Side-chain swaps in a minibinder against a Granulicatella DUF1934 protein

The target was a DUF1934 domain-containing protein from Granulicatella.

Target sequence: MIRVHTKIIQAGETLQTELEAKIESIEWKVENEQLALSYQEKETQTKVDLLVSNGEIQLFRKGEVASQLLFQHQKKTKGRYQLAQGQEILFEIKTKNVEVSSDWKKISFEYQLSQLGENLGEFTVNMEILKENIVQ

Starting binder sequence: MREEDKRIVFRRLRRIISLSDEEFEEVMERIKELIERLVGGEDPEKAEKTFKTLYSGLRYARKSSDPQAQVVLMSLLLQDYGEIIKEVLKKLFE

Here is the predicted structure of the unmutated complex.
């Protein structure tokens, strides 16, 4: 089980969402010192893949709207959405922090999105892995 | 568009993308009618493009369970069509 809580600030308004999903796979990748996990968001049947390391998160979504997101602690990166008709939407991700608990069961990151210099929103994501064994 | 207006527009768009499939299609048909009334008499091409862009953007936002993707897609809609969308949503939510 993974629990994902997202706080969004957009145009001065604060929103919160929460989801719980069954973890379909979870693996500690010794060669990269990364936690790899996947889950499916049941309402949309979107597959989510995460690669988590200290200070970095890679997030991939596969579905009608695909995405490739990179979060690096206190760095700017590029994000990409792919639409069904082959168009890509690119934007800038400014990550304020990436924090991972010592047992790798709590993952937190905070970021701002922008495009062409315009702030699109601010996001705080907290993920908790429940009742799983992670082999380090 | 003013920040207060953006806030109201985003709130209303989020309510629309949360609808059931049947309700969403019903609302989009109503939105099509409202766009045609607002713009179609003077600029039928703009009315058609506005609706197609709005429908596509909202449909993709509905299919995404990522709050980030929803924010990006809705923000793109407001860049070119914000005032039209504001007026249409005002009529829809009366």
């Amino acid at each position: 089980m993974i629990r994902v809580h997202t706080k969004i600030i957009q145009a001065g308004e604060t929103l919160q969402t929460e989801l719980e999903a069954k973890i379909e796979s979870i693996e500690w990748k010794v060669e990269n010192e990364q936690l790899a996990l996947s889950y499916q968001e049941k309402e949309t049947q979107t597959k989510v893949d995460l690669l988590v390391s200290n200070g970095e998160i890679q997030l991939f979504r596969k579905g009608e709207v695909a995405s490739q997101l990179l979060f690096q602690h206190q760095k700017k990166t590029k994000g990409r959405y792919q639409l069904a008709q082959g168009q890509e939407i690119l934007f800038e991700i400014k990550t304020k922090n990436v924090e991972v608990s010592s047992d790798w069961k709590k993952i937190s990151f905070e970021y701002q999105l922008s495009q062409l210099g315009e702030n699109l929103g601010e996001f705080t994501v907290n993920m908790e892995i429940l009742k799983e064994n992670i082999v380090q | 568009m003013r920040e207060e207006d953006k806030r109201i527009v985003f709130r209303r768009l989020r309510r629309i993308i949360s609808l059931s499939d049947e309700e969403f299609e019903e609302v989009m048909e109503r939105i099509k009618e409202l766009i045609e009334r607002l713009v179609g008499g003077e600029d039928p091409e703009k009315a058609e493009k506005t609706f197609k862009t709005l429908y596509s953007g909202l449909r993709y936002a509905r299919k995404s369970s990522d709050p980030q993707a929803q924010v990006v897609l809705m923000s793109l809609l407001l860049q070119d069509y914000g005032e039209i969308i504001k007026e249409v949503l005002k009529k829809l939510f009366e």

Every structure, gain, loss and unchanged result described here was computed rather than measured.

1. S65D/S75T left predicted affinity about level with that of the starting design, which remained the parent (the best design so far). In the binder's loop, S65 had hydrogen-bonded to target E41 and T44, whereas D65 only rested against target L19 and E41. On helix 4, T75 sat more snugly against target L120, which may have offset the lost bonds.

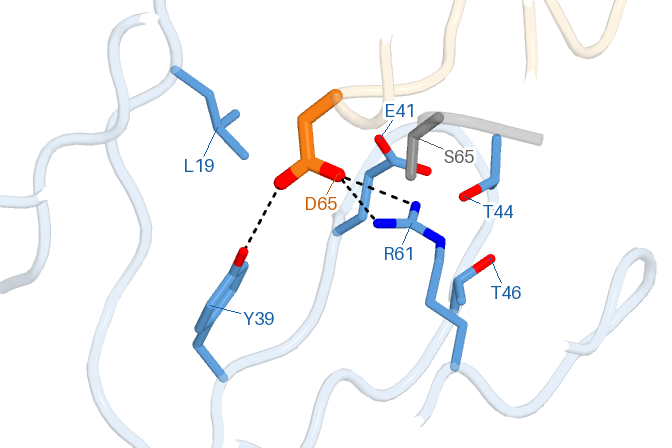
S65D, with the old side chain in gray, the new one in orange and target residues, including L19, E41 and T44, in blue. Only one of the repeated predictions is pictured each time, with dashes for its possible hydrogen bonds; the text goes by what most predictions agree on, which may be fewer bonds.

2. K6Y/D66L/A69V was a poorer predicted binder. In the parent, K6 on helix 1 and D66 in the loop formed salt bridges with target E118 and R61 respectively, while A69 on helix 4 lay against target Y81. The mutant could not be placed reliably on the target, so losing those charge pairs was only a plausible cause.

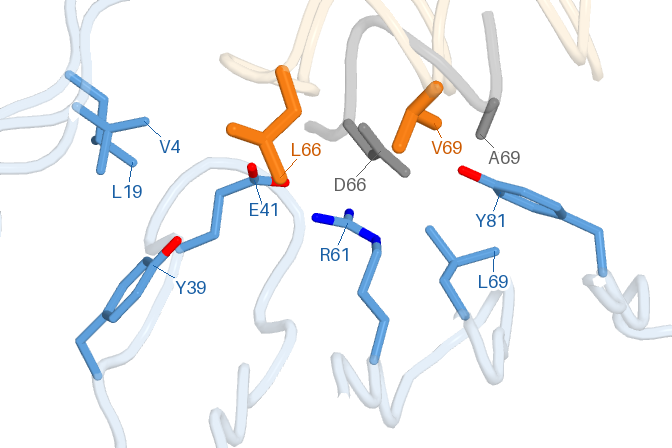
D66L and A69V, with target residues including E41, R61 and Y81.

3. K6I/D66M/V71S was predicted to destabilize the complex. It removed the same charges and also put a small polar serine on helix 4, where valine had fitted against target Q10, L120 and F123. Again no dependable binding geometry emerged, and the cost could not be assigned to any one swap.

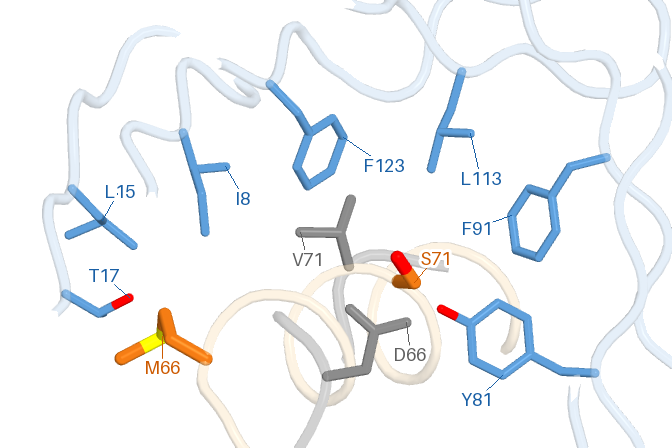
V71S and D66M, with target residues including I8, Y81 and F123.

4. With Y60S/S75T, the modelled interaction was about as strong as before. The binder's Y60, on helix 3, had covered target V65, L83 and A84, a patch that serine hardly reached. Binder T75 gained a hydrogen bond to target Q10 and leaned on target L120. Either the ring contributed little or threonine made up for it.

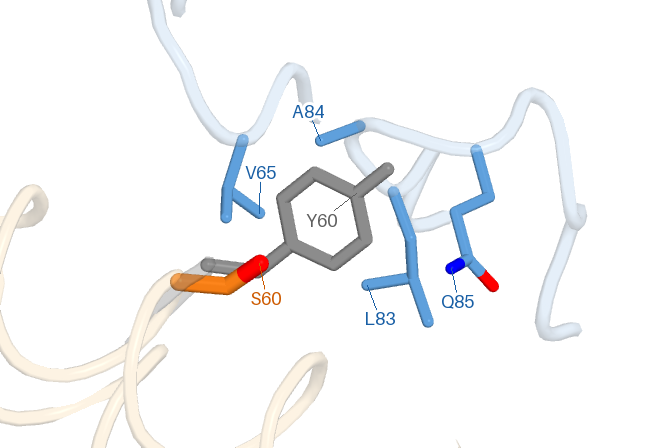
Y60S, with target V65, L83, A84 and Q85.

5. K63R/D66S/Q68E was expected to have little effect on affinity. Binder S66 kept only a hydrogen bond to target R61, but E68 on helix 4 took over the salt bridge, giving up glutamine's hydrogen bonds to target Y81 and Y111. Moving the negative charge thus looked like an even trade. On helix 3, the swap at 63 exchanged contact with target E64 for target E43 and T44.

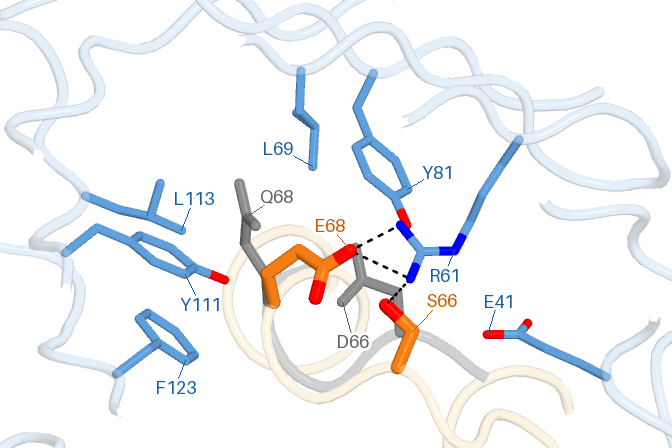
Q68E and D66S, with target residues including R61, Y81 and Y111.

6. F10I/V72M was a comparable predicted binder to the parent. On helix 4, methionine kept valine's contact with target Y81 and reached on to target I89, F91 and L120. On helix 1, isoleucine still touched target Q10 but lost target A11. The wider hydrophobic reach brought no net benefit in this pairing.

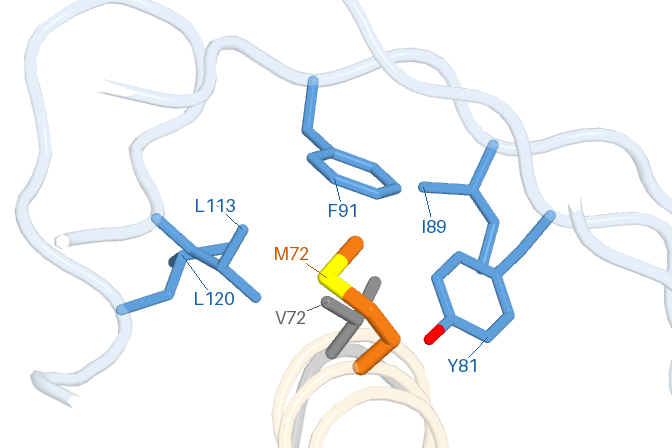
V72M, with target Y81, I89, F91, L113 and L120.

7. E3H/L73M/L76I made little difference to the predicted stability of the complex. Binder E3 had only grazed target A11, and histidine found no lasting partner. On helix 4, M73 added target V65 and I76 added target L83, while binder D66 and A69 lost interactions with target Y81. These changes may have cancelled out.

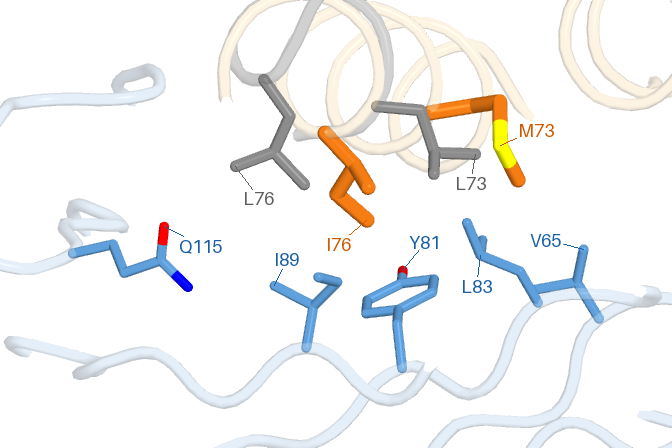
L76I and L73M, with target residues including V65, L83 and I89.

8. R59Q/P67Y/V71L was expected to reduce affinity. The parent's R59, on helix 3, had paired with target E64, P67 had sat against target T6 and I8, and V71 against target Q10, L120 and F123. A lost salt bridge or crowding by the larger helix 4 side chains could have been responsible, but the mutant's placement was too uncertain to tell.

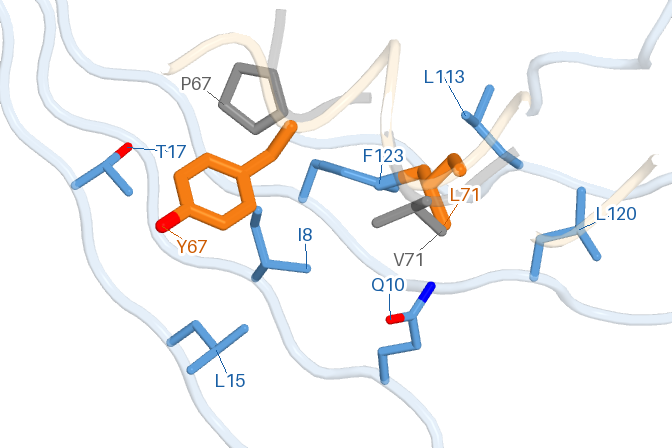
V71L and P67Y, with target residues including I8, Q10, L120 and F123.

9. T53L/S65R/P67L was a better predicted binder and became the parent. At the start of helix 4, L67 kept proline's contacts with target T6 and I8 and extended to the strand carrying target L15, Q16 and T17. Binder R65 traded serine's hydrogen bonds for a salt bridge with target E43 and backbone-mediated bonds to target T17 and E18. On helix 3, L53 reached target Q87, where threonine had no regular partner. Broader packing and complementary charge probably helped, though no swap was tested alone.

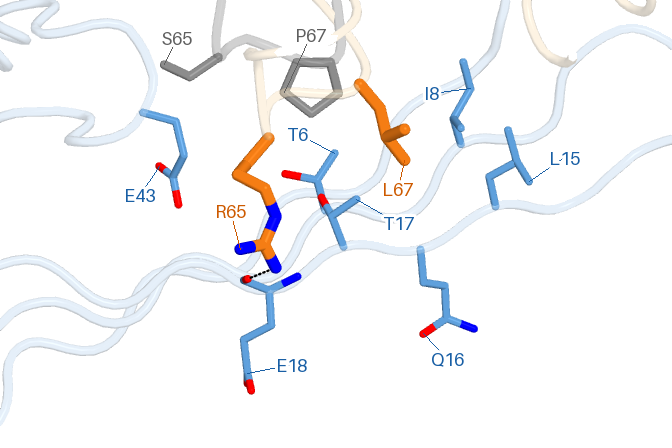
P67L and S65R, with target residues including I8, L15, T17 and E43.

10. With Y60S/A69I, the modelled interaction got much stronger, and both swaps were carried forward. Binder A69 had touched only target Y81, whereas isoleucine also reached target R61 and V65. Serine at binder position 60 gave up tyrosine's packing against target T44, E64 and V65 and its hydrogen bond to target T46. The binder shifted, bringing its S64 against target V65 and separating its K6 from target E118. Since Y60S had been neutral in mutant 4, better filling by I69 was an attractive explanation, although removing the ring may have allowed the shift.

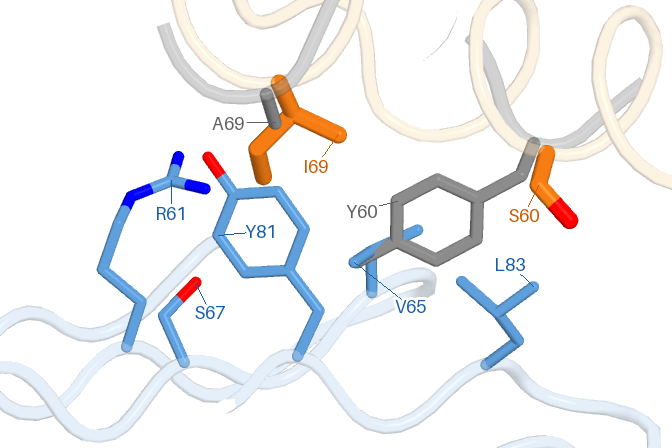
Y60S and A69I, with the old binder laid onto the new pose and target residues including R61, V65 and Y81.

11. R7Y/S64I was predicted to destabilize the complex severely. On helix 1, tyrosine lay against target E13 in place of arginine's hydrogen bond to the backbone of target A11. At the end of helix 3, I64 met target E64 instead of target V65. The hydrogen bond from binder S56 to target Q85 also disappeared. Bulk at these sites may have disturbed the fit, despite a restored salt bridge from binder K6 to target E118.

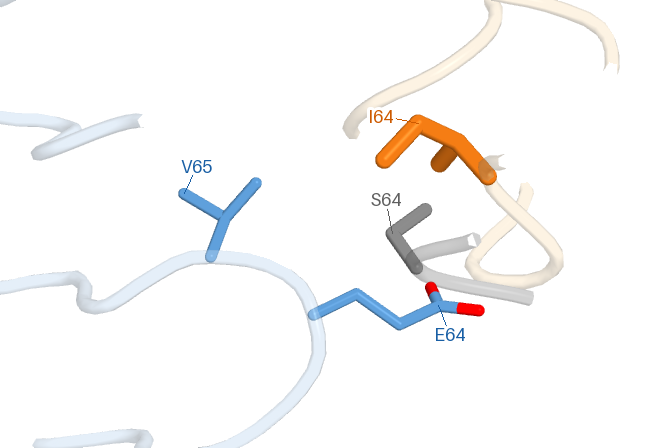
S64I, with target E64 and V65.

12. R65S/D66S weakened the modelled interaction. Binder S65 hydrogen-bonded to target E41 instead of resting on target T44, and binder S66 still touched target R61 but could not form a salt bridge. Unlike in mutant 5, no glutamate at binder position 68 replaced that charge, which may explain the different result.

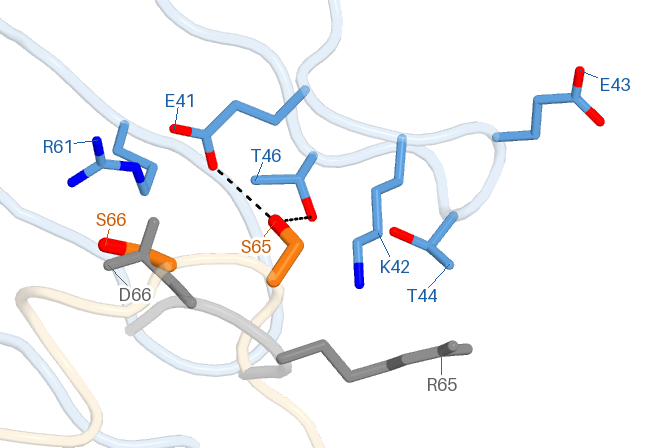
R65S and D66S, with target residues including E41, T44 and R61.

13. Q68E/S75T/Q79N, all on helix 4, gave a far poorer predicted binder. Binder E68 added a salt bridge with target R61 and kept the hydrogen bonds to target Y81 and Y111. However, T75 lost serine's hydrogen bond to the backbone of target L120, and the shorter N79 left target E118 to bond with target Q115. Binder S56 also lost its bond to target Q85. The swaps at 75 and 79 were plausible culprits, but S75T had been tolerated before the binder shifted, and the contacts did not fully explain so large a drop.

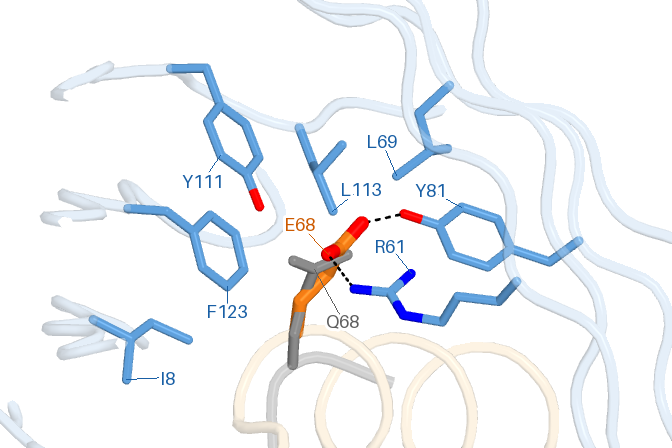
Q68E, with target residues including R61, Y81, Y111 and F123.

14. R11K/R14L/R65S left expected affinity essentially unchanged. The helix 1 swaps removed salt bridges to target E13 and a hydrogen bond to target Q10, although L14 still lay against target L15. Binder R7 picked up a salt bridge with target E13, perhaps covering for its neighbours. In the loop, serine kept arginine's contact with target T44, which pointed to D66S as the likelier problem in mutant 12.

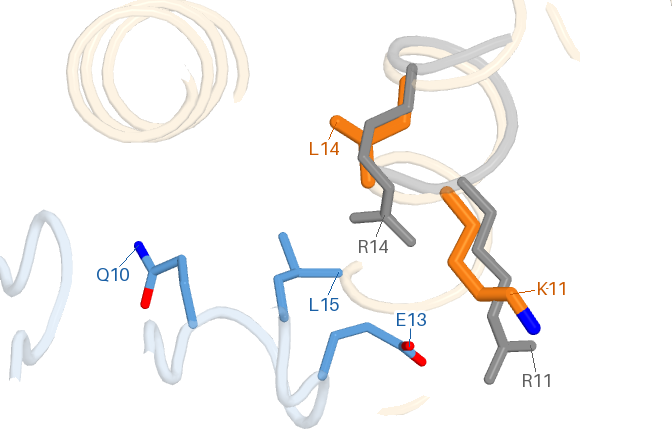
R14L and R11K, with target Q10, E13 and L15.

15. G57Y/Q68E was expected to enhance affinity, and this mutant became the parent. On helix 3, glycine had made no persistent contact, whereas tyrosine lay against the hydrophobic target residues L83 and I89. Binder E68 paired with target R61, kept the hydrogen bonds to target Y81 and Y111, and nestled against target Y111, L113 and F123. Earlier mutants containing Q68E had brought no gain, suggesting that the new ring mattered, but the two contributions were not separated.

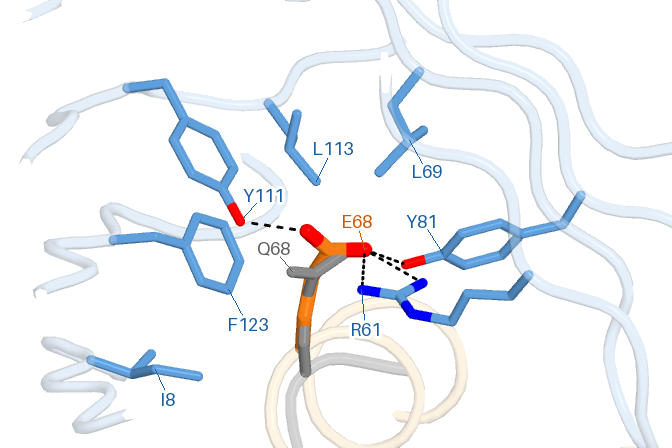
Q68E, with target residues including R61, Y81, Y111 and L113.

16. V71L/L76I was predicted to destabilize the complex. Binder V71 had fitted against target I8, Q10 and F123, while leucine lost target F123 and touched target L15 instead. Target Q10 also changed hydrogen-bond partners, from binder R14 to binder L71 and S75. Because I76 kept leucine's contacts with target I89, Q115 and L120 and had been tolerated in mutant 7, the extra length at 71 was the likelier cause.

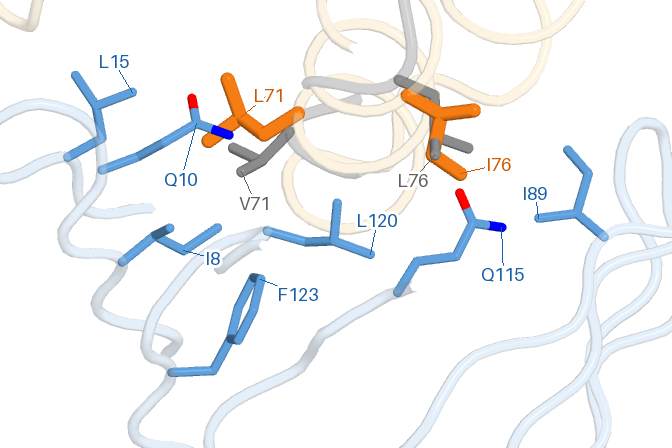
V71L and L76I, with target residues including Q10, L15, I89 and F123.

17. K6R/R65D made the modelled interaction neither stronger nor weaker, so the parent was kept. Binder position 6 only brushed the target with either side chain. Binder D65 lost the salt bridge to target E43 and sat near the like-charged target E41, but a new hydrogen bond to the backbone of target T44 may have compensated.

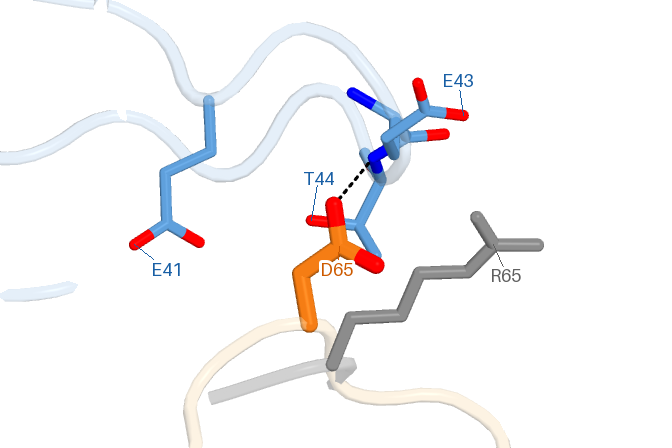
R65D, with target E41, E43 and T44.

The best design overall was mutant 15, a far better predicted binder than the start, with a confidently modelled interface. It carried T53L/G57Y/Y60S/S65R/P67L/Q68E/A69I.

Final binder sequence: MREEDKRIVFRRLRRIISLSDEEFEEVMERIKELIERLVGGEDPEKAEKTFKLLYSYLRSARKSRDLEIQVVLMSLLLQDYGEIIKEVLKKLFE

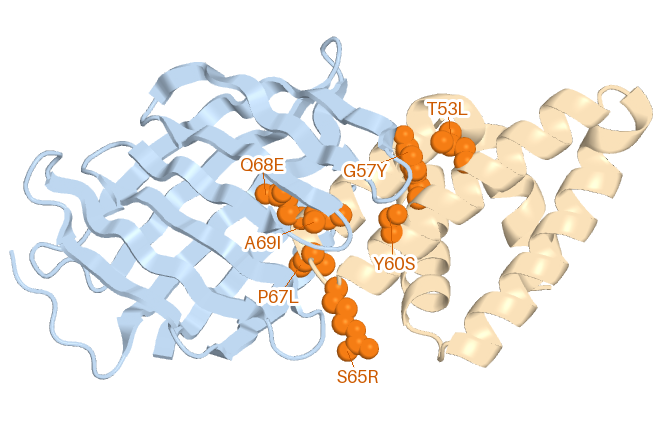
The final complex, with the target in pale blue, the binder in pale orange and side chains that differ from the start as orange spheres.

The predictions favored a binder that laid hydrophobic side chains across the target's strands, chiefly from helix 4. That meant leucine at 67 against target I8 and L15, isoleucine at 69 against target V65 and Y81, and a compact valine at 71 against target F123. Binder positions 72, 73 and 76 accepted other nonpolar residues in some combinations, without gain. On helix 3, the favored arrangement was an aromatic ring at 57 over target L83 and I89, with small serines at 56, 60 and 64. Every gain came from combined swaps, so these individual preferences remained inferences.

Among polar contacts, the predictions favored an acidic partner for target R61, supplied by binder D66 and E68, with E68 also bonding to target Y81 and Y111. Arginines on helix 1 engaged target Q10, A11 and E13 with some apparent redundancy, and binder position 65 tolerated positive, neutral or negative side chains. The changes to avoid, each seen only alongside others, were removing the acid at 66 without one at 68, replacing valine at 71 with serine or leucine, putting bulky hydrophobic residues at 7 and 64, and altering S75 and Q79 together.